# Shaping a minibinder for a DUF4265 protein

A tryptophan on an accessible β-strand is the landmark of this site on the DUF4265 domain-containing protein of *Acinetobacter bereziniae*. Beside it runs a helix bearing charged and polar side chains.

Target sequence: MEKGVERIIIPYYNVENILSKEIVFGKKINDNKYAIENIPLYVDNLALGDVLLVERLDDGKLYFEDLIEKSENSTVRIIFFKYDEVFVQKILKEIEGFGVSWVGFEGGSYFSMNIKKELNYKPIRDFLATYSSIVDYEESCLSDKHRNDLLLI

Starting minibinder, 71 residues: MTEEELLEMLTKVIAIAFAMEGDEQKFRFSFRGKTYYAHVVLEGDKLHVRVYDEKGKEVLDEYIDASLLDN

Backbone model:
Amino acid sequence: MEKGVERIIIPYYNVENILSKEIVFGKKINDNKYAIENIPLYVDNLALGDVLLVERLDDGKLYFEDLIEKSENSTVRIIFFKYDEVFVQKILKEIEGFGVSWVGFEGGSYFSMNIKKELNYKPIRDFLATYSSIVDYEESCLSDKHRNDLLLI
Amino acid sequence: MTEEELLEMLTKVIAIAFAMEGDEQKFRFSFRGKTYYAHVVLEGDKLHVRVYDEKGKEVLDEYIDASLLDN
């Protein structure tokens, strides 16, 4: 792994309100600031490229303290109500066609997406809404730029 | 793929695997507009990283020292 890239522990409450943790990779800016290098899977309100304030504790590990600079990328998560491998792959292919990056467990119905700030979010959201009877989506971290995309025609 | 693209993919797969729990991870991801499937297993101090394209062709099979990713 590259120099200056370390694991960052982010505590969060899961859907059952149980304290859990997610590990993301951060690229070092300085001793207390790291930029997220991977698509967050579970935590809310964070996106790829966000700059985090961190603290190294006595165990030698880095812990999340605060978000200090927004990347303006967005994190949107999707879940398929019924798993059908052919259909899931079809939808993911169309999502790739917008330029969206994604990750999910093999054979699973849950995916986390990164939408780069340069992308127009409106056509992506419209696409997801077209399939709302079989795909649910959650705008876990929607940047101001992408919110503004939804206000334009 | 070029050597640089393969290294970029490997780095991304390792980051995804470490964000997931467990000693064995199977996931799919997008890379440069294409779908790939990863199988990552922690075997002692090493990660065995295998990546396949949509046709099942192996594009990566690497052993990475897991200690290089710690503090």

Every structure and change in binding described here is computed rather than measured. Each mutant is made from the running best and compared with it, and only improvements are carried forward.

## 1. What does Glu54Leu do in a binder loop?

Glu54Leu is predicted to destabilize the complex. The glutamate forms a salt bridge with target Lys93, whereas leucine only grazes target Gln89. Losing the charge pair probably accounts for the cost.

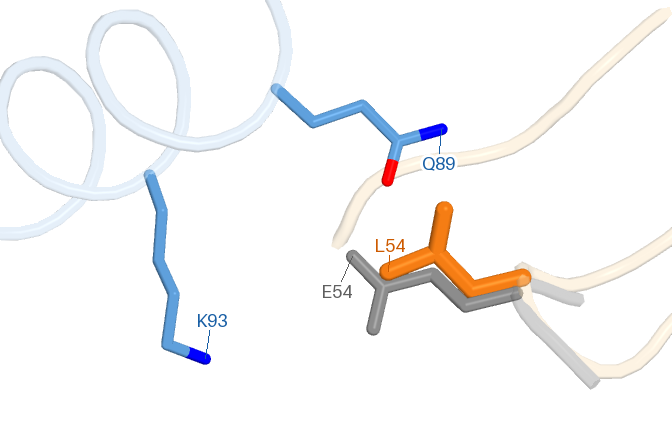
Glu54Leu, with the old side chain gray, the new one orange, and target Gln89 and Lys93 blue. Throughout, dashed lines are the polar contacts of just the one model drawn; the text goes by what most predictions agree on, which may be fewer bonds.

## 2. Does the added hydroxyl of Phe18Tyr matter?

Phe18Tyr leaves predicted stability about the same. Either ring, projecting from the binder's first helix, rests against target Arg7 and Phe25. A new contact between binder Asn71 and target Glu6 brings no evident benefit.

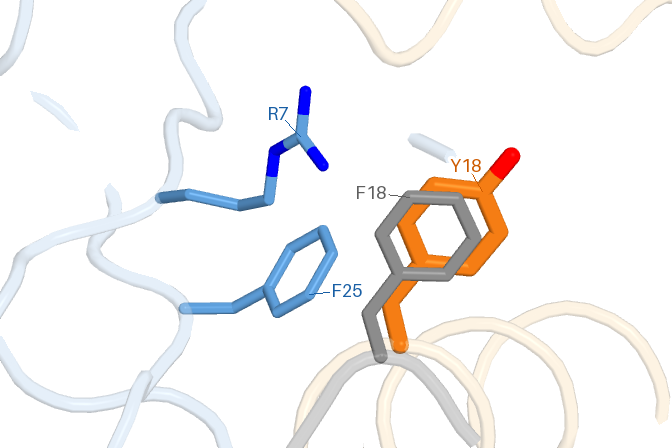
Phe18Tyr with target Arg7 and Phe25.

## 3. How does Ser30Leu affect the binder's first strand?

Ser30Leu is predicted to destabilize the complex greatly. Serine lies against target Glu96 and Trp102, pairing backbones with Trp102 and making a further hydrogen bond to its main chain. The mutant cannot be placed reliably, perhaps because leucine lacks the hydroxyl and crowds the paired strands.

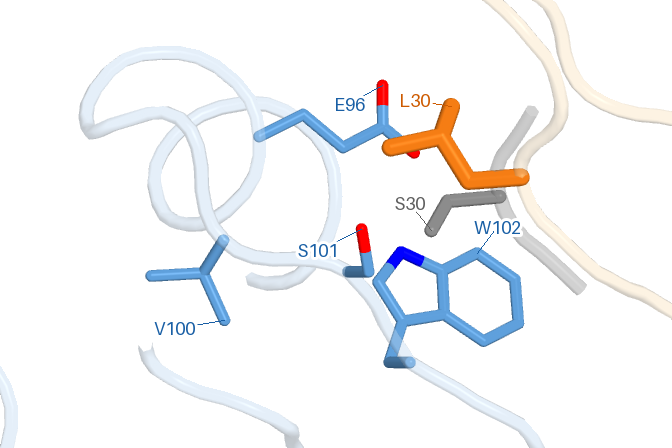
Ser30Leu with target Glu96, Val100, Ser101 and Trp102.

## 4. What happens when Lys26Phe introduces a ring?

A large destabilization is predicted for Lys26Phe. This first-strand lysine shares a backbone hydrogen bond with target Glu106, and with phenylalanine the binding arrangement becomes uncertain. Phenylalanine could in principle make the same bond, so the contacts do not explain the loss.

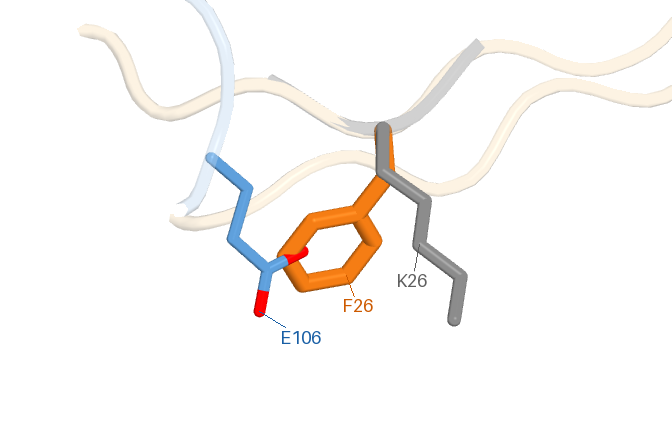
Lys26Phe laid onto the earlier design's pose, with target Glu106.

## 5. How does Lys26Pro fare?

Lys26Pro is predicted to destabilize the complex, and no dependable pose emerges. Proline has no amide hydrogen and restricts the backbone, so it may disrupt the pairing that lysine makes with target Glu106.

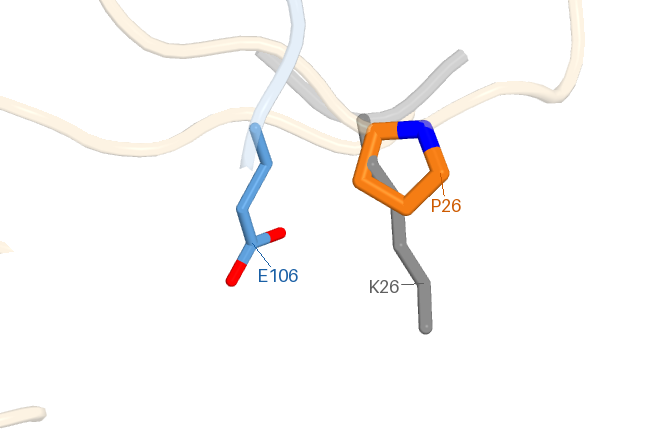
Lys26Pro with target Glu106.

## 6. What does Tyr37His do on the binder's second strand?

Tyr37His is predicted to stabilize the complex greatly and joins the running best. Tyrosine hydrogen-bonds to target Gln89 and leans on target Glu106, while histidine hydrogen-bonds directly to Glu106. Binder Arg28 also gives up its bond to Gln89. The smaller polar ring plausibly places a donor where the carboxylate can use it.

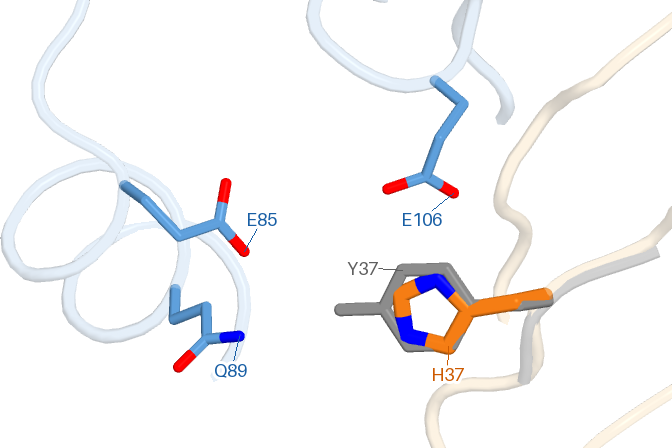
Tyr37His with target Glu85, Gln89 and Glu106.

## 7. What follows when Met9Arg adds a charge to the first helix?

Met9Arg is predicted to destabilize the complex. Methionine has no lasting target contact, whereas arginine forms a salt bridge with target Glu2, and the binder shifts.

Target Phe25 trades binder Ala15 and Phe18 for Val13 and Ile16. Binder Ile16 leaves target Val103, and binder Phe18 meets target Leu41. This rearranged hydrophobic packing seems to cost more than the salt bridge provides.

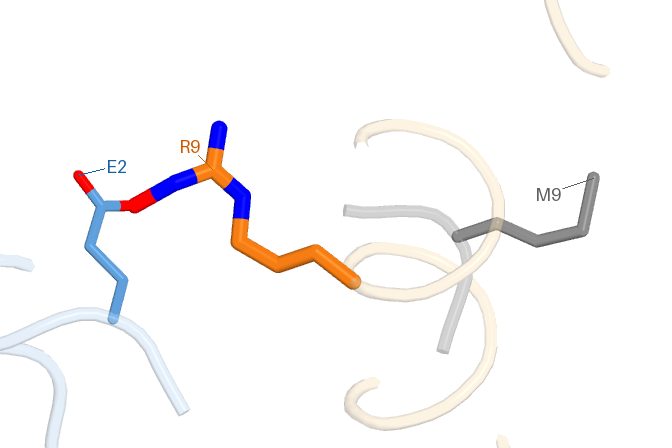
Met9Arg with target Glu2, the old binder laid onto the new pose.

## 8. What comes of shortening a side chain with Arg28Ala?

The prediction for Arg28Ala is a strongly destabilized complex. From the first strand, arginine hydrogen-bonds to target Tyr83, forms a salt bridge with Glu85 and lies against Trp102 and Phe111. Alanine retains only the Trp102 contact and the backbone bond to target Gly104, suggesting that strand pairing cannot make up for the lost side chain.

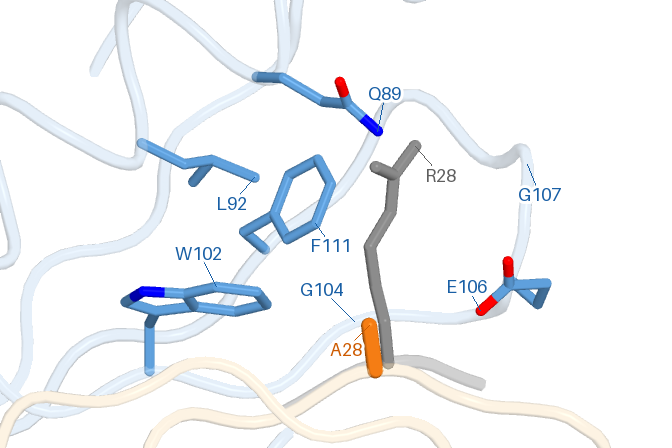
Arg28Ala with target residues including Trp102, Gly104 and Phe111.

## 9. Does removing a ring with Phe18Met matter?

Predicted stability is essentially unchanged by Phe18Met. In the running best, phenylalanine touches target Phe25; methionine keeps that contact and also reaches target Arg7. Together with the tyrosine mutant, this suggests that several sizeable, largely nonpolar side chains suit the position.

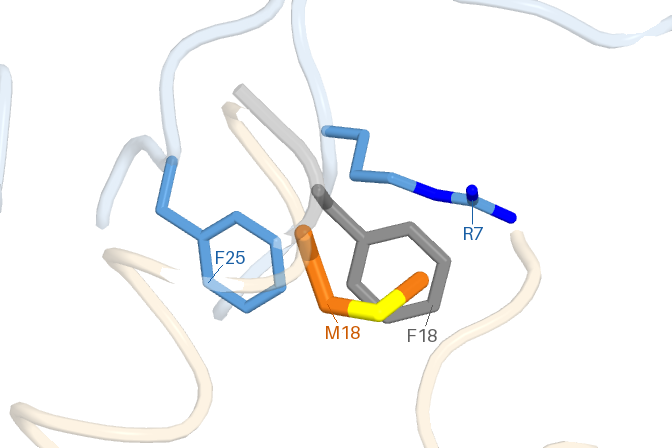
Phe18Met with target Arg7 and Phe25.

## 10. What does Ala17Ser change in the first helix?

Ala17Ser is predicted to be about neutral. Neither residue engages the target consistently, so the added hydroxyl has no apparent partner across the interface.

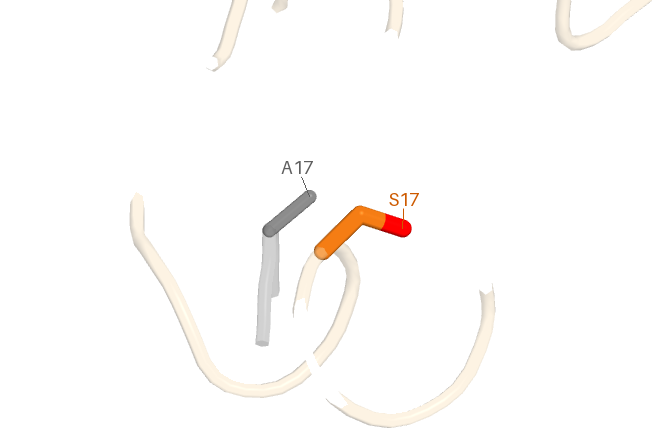
Ala17Ser, with no target residue near enough to be drawn.

## 11. How does the complex respond to Ser30Trp?

Ser30Trp is predicted to destabilize it severely. Serine's close fit with target Glu96 and Trp102 gives way to an uncertain placement of the binder. As with leucine, bulk or the missing hydroxyl could be responsible, and these mutants do not separate the two.

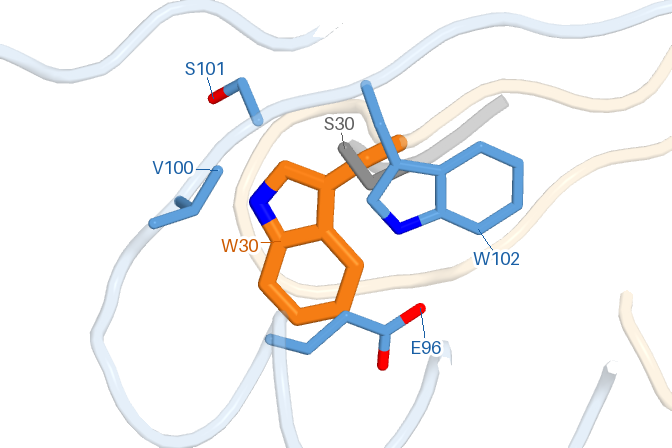
Ser30Trp with target Glu96, Val100, Ser101 and Trp102.

## 12. What happens when Arg28Lys swaps one cation for another?

Arg28Lys is predicted to destabilize the complex, though less than alanine does. Lysine preserves the salt bridge to target Glu85, the contacts with Trp102 and Phe111, and the backbone bond to Gly104. It loses the hydrogen bond to target Tyr83, which may require the reach and extra donors of arginine's guanidinium group.

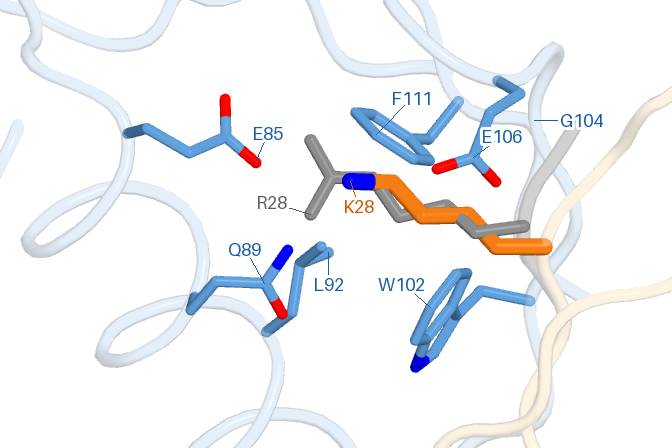
Arg28Lys with target residues including Glu85, Trp102, Gly104 and Phe111.

## 13. How does Thr35Tyr affect the second strand?

Thr35Tyr brings a large predicted destabilization. Threonine hydrogen-bonds to target Glu96 and touches Trp102. Tyrosine spreads across target Gln89, Lys93 and Trp102 but loses that bond, and Glu96 bonds to binder Ser30 and the Gly33 backbone instead. A compact polar residue apparently fits beside the target helix better than a broad ring.

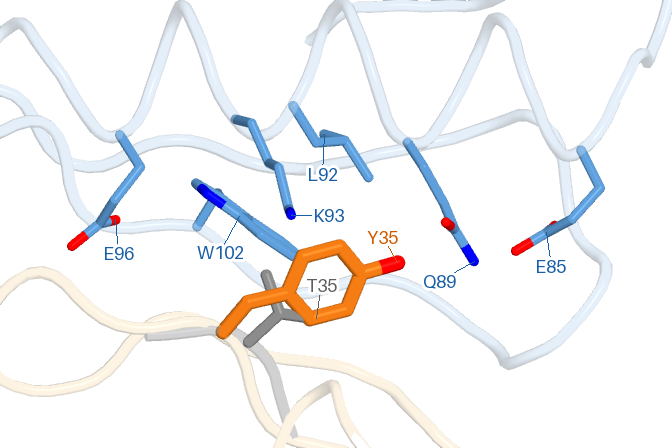
Thr35Tyr with target residues including Gln89, Lys93, Glu96 and Trp102.

## 14. What does Glu54Tyr do in the loop?

Glu54Tyr is expected to destabilize the complex. The salt bridge to target Lys93 disappears, and tyrosine finds no regular partner. Both uncharged replacements fare worse than glutamate, pointing to the negative charge as the useful feature.

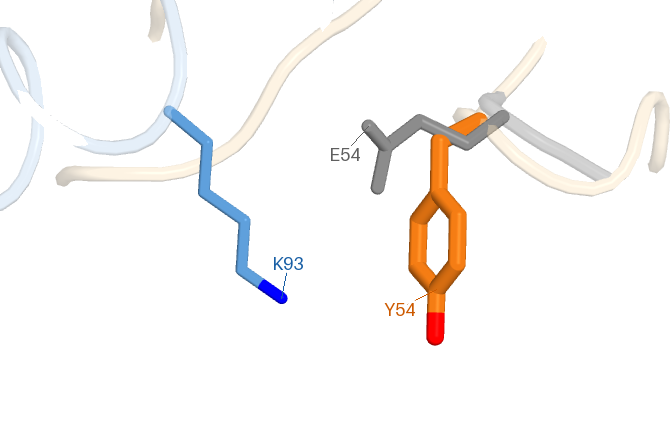
Glu54Tyr with target Lys93.

## 15. What follows from Phe27Lys in the first strand?

Phe27Lys is predicted to destabilize the complex sharply. Phenylalanine only brushes target Val103 through Glu106, yet the mutant has no well-defined binding mode. Such light contacts hardly explain the effect. The ring may support the binder's own fold, or a charge may be unwelcome beside nonpolar target Val103 and Phe105.

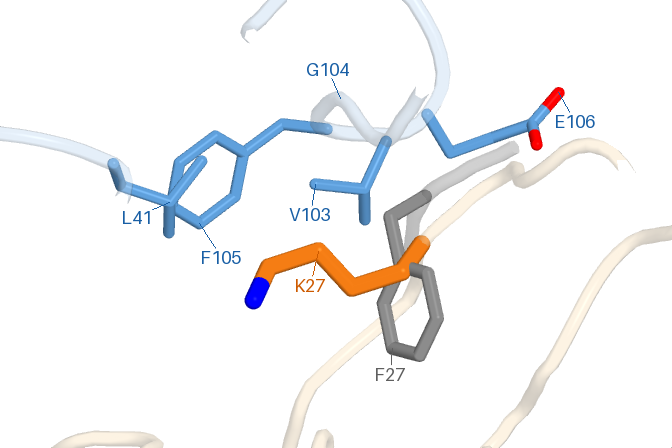
Phe27Lys with target Leu41, Val103, Gly104, Phe105 and Glu106.

## 16. Does removing a charge with Lys26Met matter?

Lys26Met makes little difference to predicted stability. Methionine keeps the backbone bond to target Glu106 while losing lysine's packing against it. The charge appears dispensable, and the contrast with phenylalanine and proline suggests a preference for a flexible, unbranched side chain.

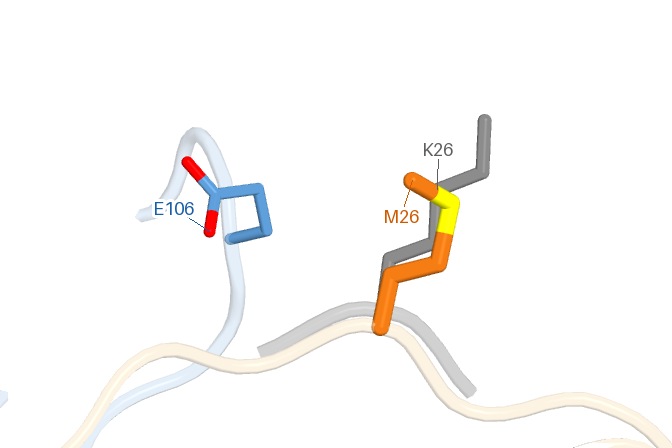
Lys26Met with target Glu106.

## 17. How does Arg28Ile fare?

With Arg28Ile, the modelled complex is greatly destabilized. Isoleucine still touches target Trp102 and Phe111 and pairs with Gly104, but loses the bonds to Tyr83 and Glu85. Since lysine keeps the salt bridge and costs less than isoleucine or alanine, a long cationic side chain seems more important than packing alone.

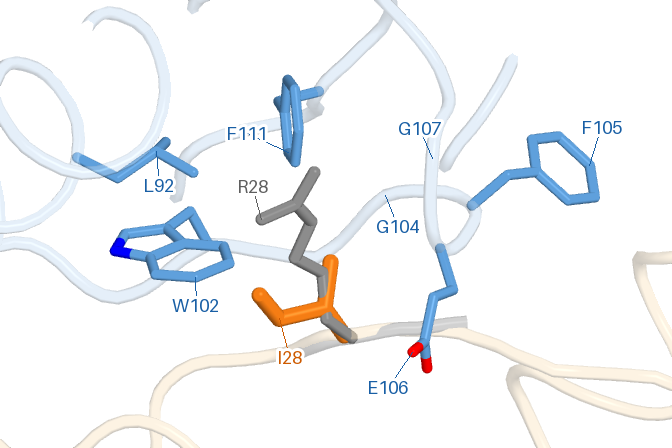
Arg28Ile with target residues including Trp102, Gly104 and Phe111.

## 18. What comes of moving a branch point with Ile16Leu?

Ile16Leu is predicted to stabilize the complex greatly and is carried forward. On the first helix, isoleucine contacts target Val103, while leucine reaches both Val103 and Leu41, suggesting a better fit to this hydrophobic patch.

Other changes may contribute. Binder Thr11 gains a hydrogen bond to the backbone of target Glu2, although binder Glu8 now brings a like charge against that residue. Binder Met20 leaves target Leu41 and Phe105, and binder Arg28 leaves target Phe111.

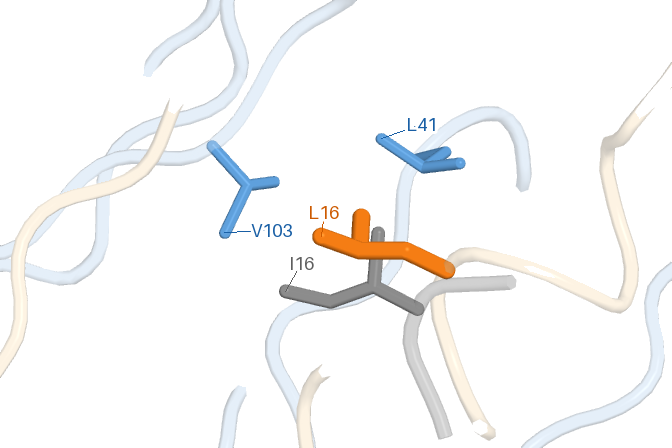
Ile16Leu with target Leu41 and Val103.

## What this target wants from a binder

The best design overall carries Tyr37His and Ile16Leu. Its interface is modelled with confidence, and its complex is predicted to be far more stable than the starting one.

Final sequence: MTEEELLEMLTKVIALAFAMEGDEQKFRFSFRGKTYHAHVVLEGDKLHVRVYDEKGKEVLDEYIDASLLDN

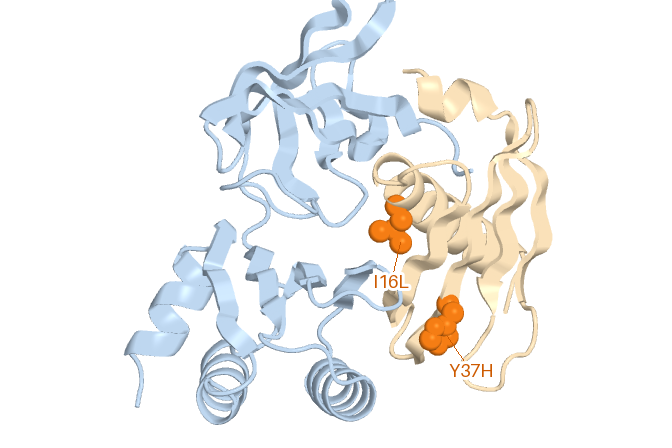
The whole final complex, with the target pale blue, the binder pale orange, and the changed side chains, Leu16 and His37, as orange spheres.

The predictions favor a binder strand whose residues 26, 28 and 30 pair with the backbone of target Glu106, Gly104 and Trp102. Along it, they prefer a flexible chain at 26, phenylalanine at 27, a small serine at 30, and arginine at 28 to reach target Tyr83 and Glu85.

Around that strand, they favor matched polar partners: binder Thr35 for target Glu96, binder His37 for target Glu106, and binder Glu54 for target Lys93. The binder's first helix supplies hydrophobic contact, with leucine at 16 against target Leu41 and Val103, and phenylalanine, tyrosine or methionine at 18 against target Phe25.

The predictions argue against bulky residues at binder positions 30 and 35, proline or phenylalanine at 26, lysine at 27, and loss of charge at 28 or 54. They also disfavor arginine at 9, whose new salt bridge comes with a shift in the helix's packing.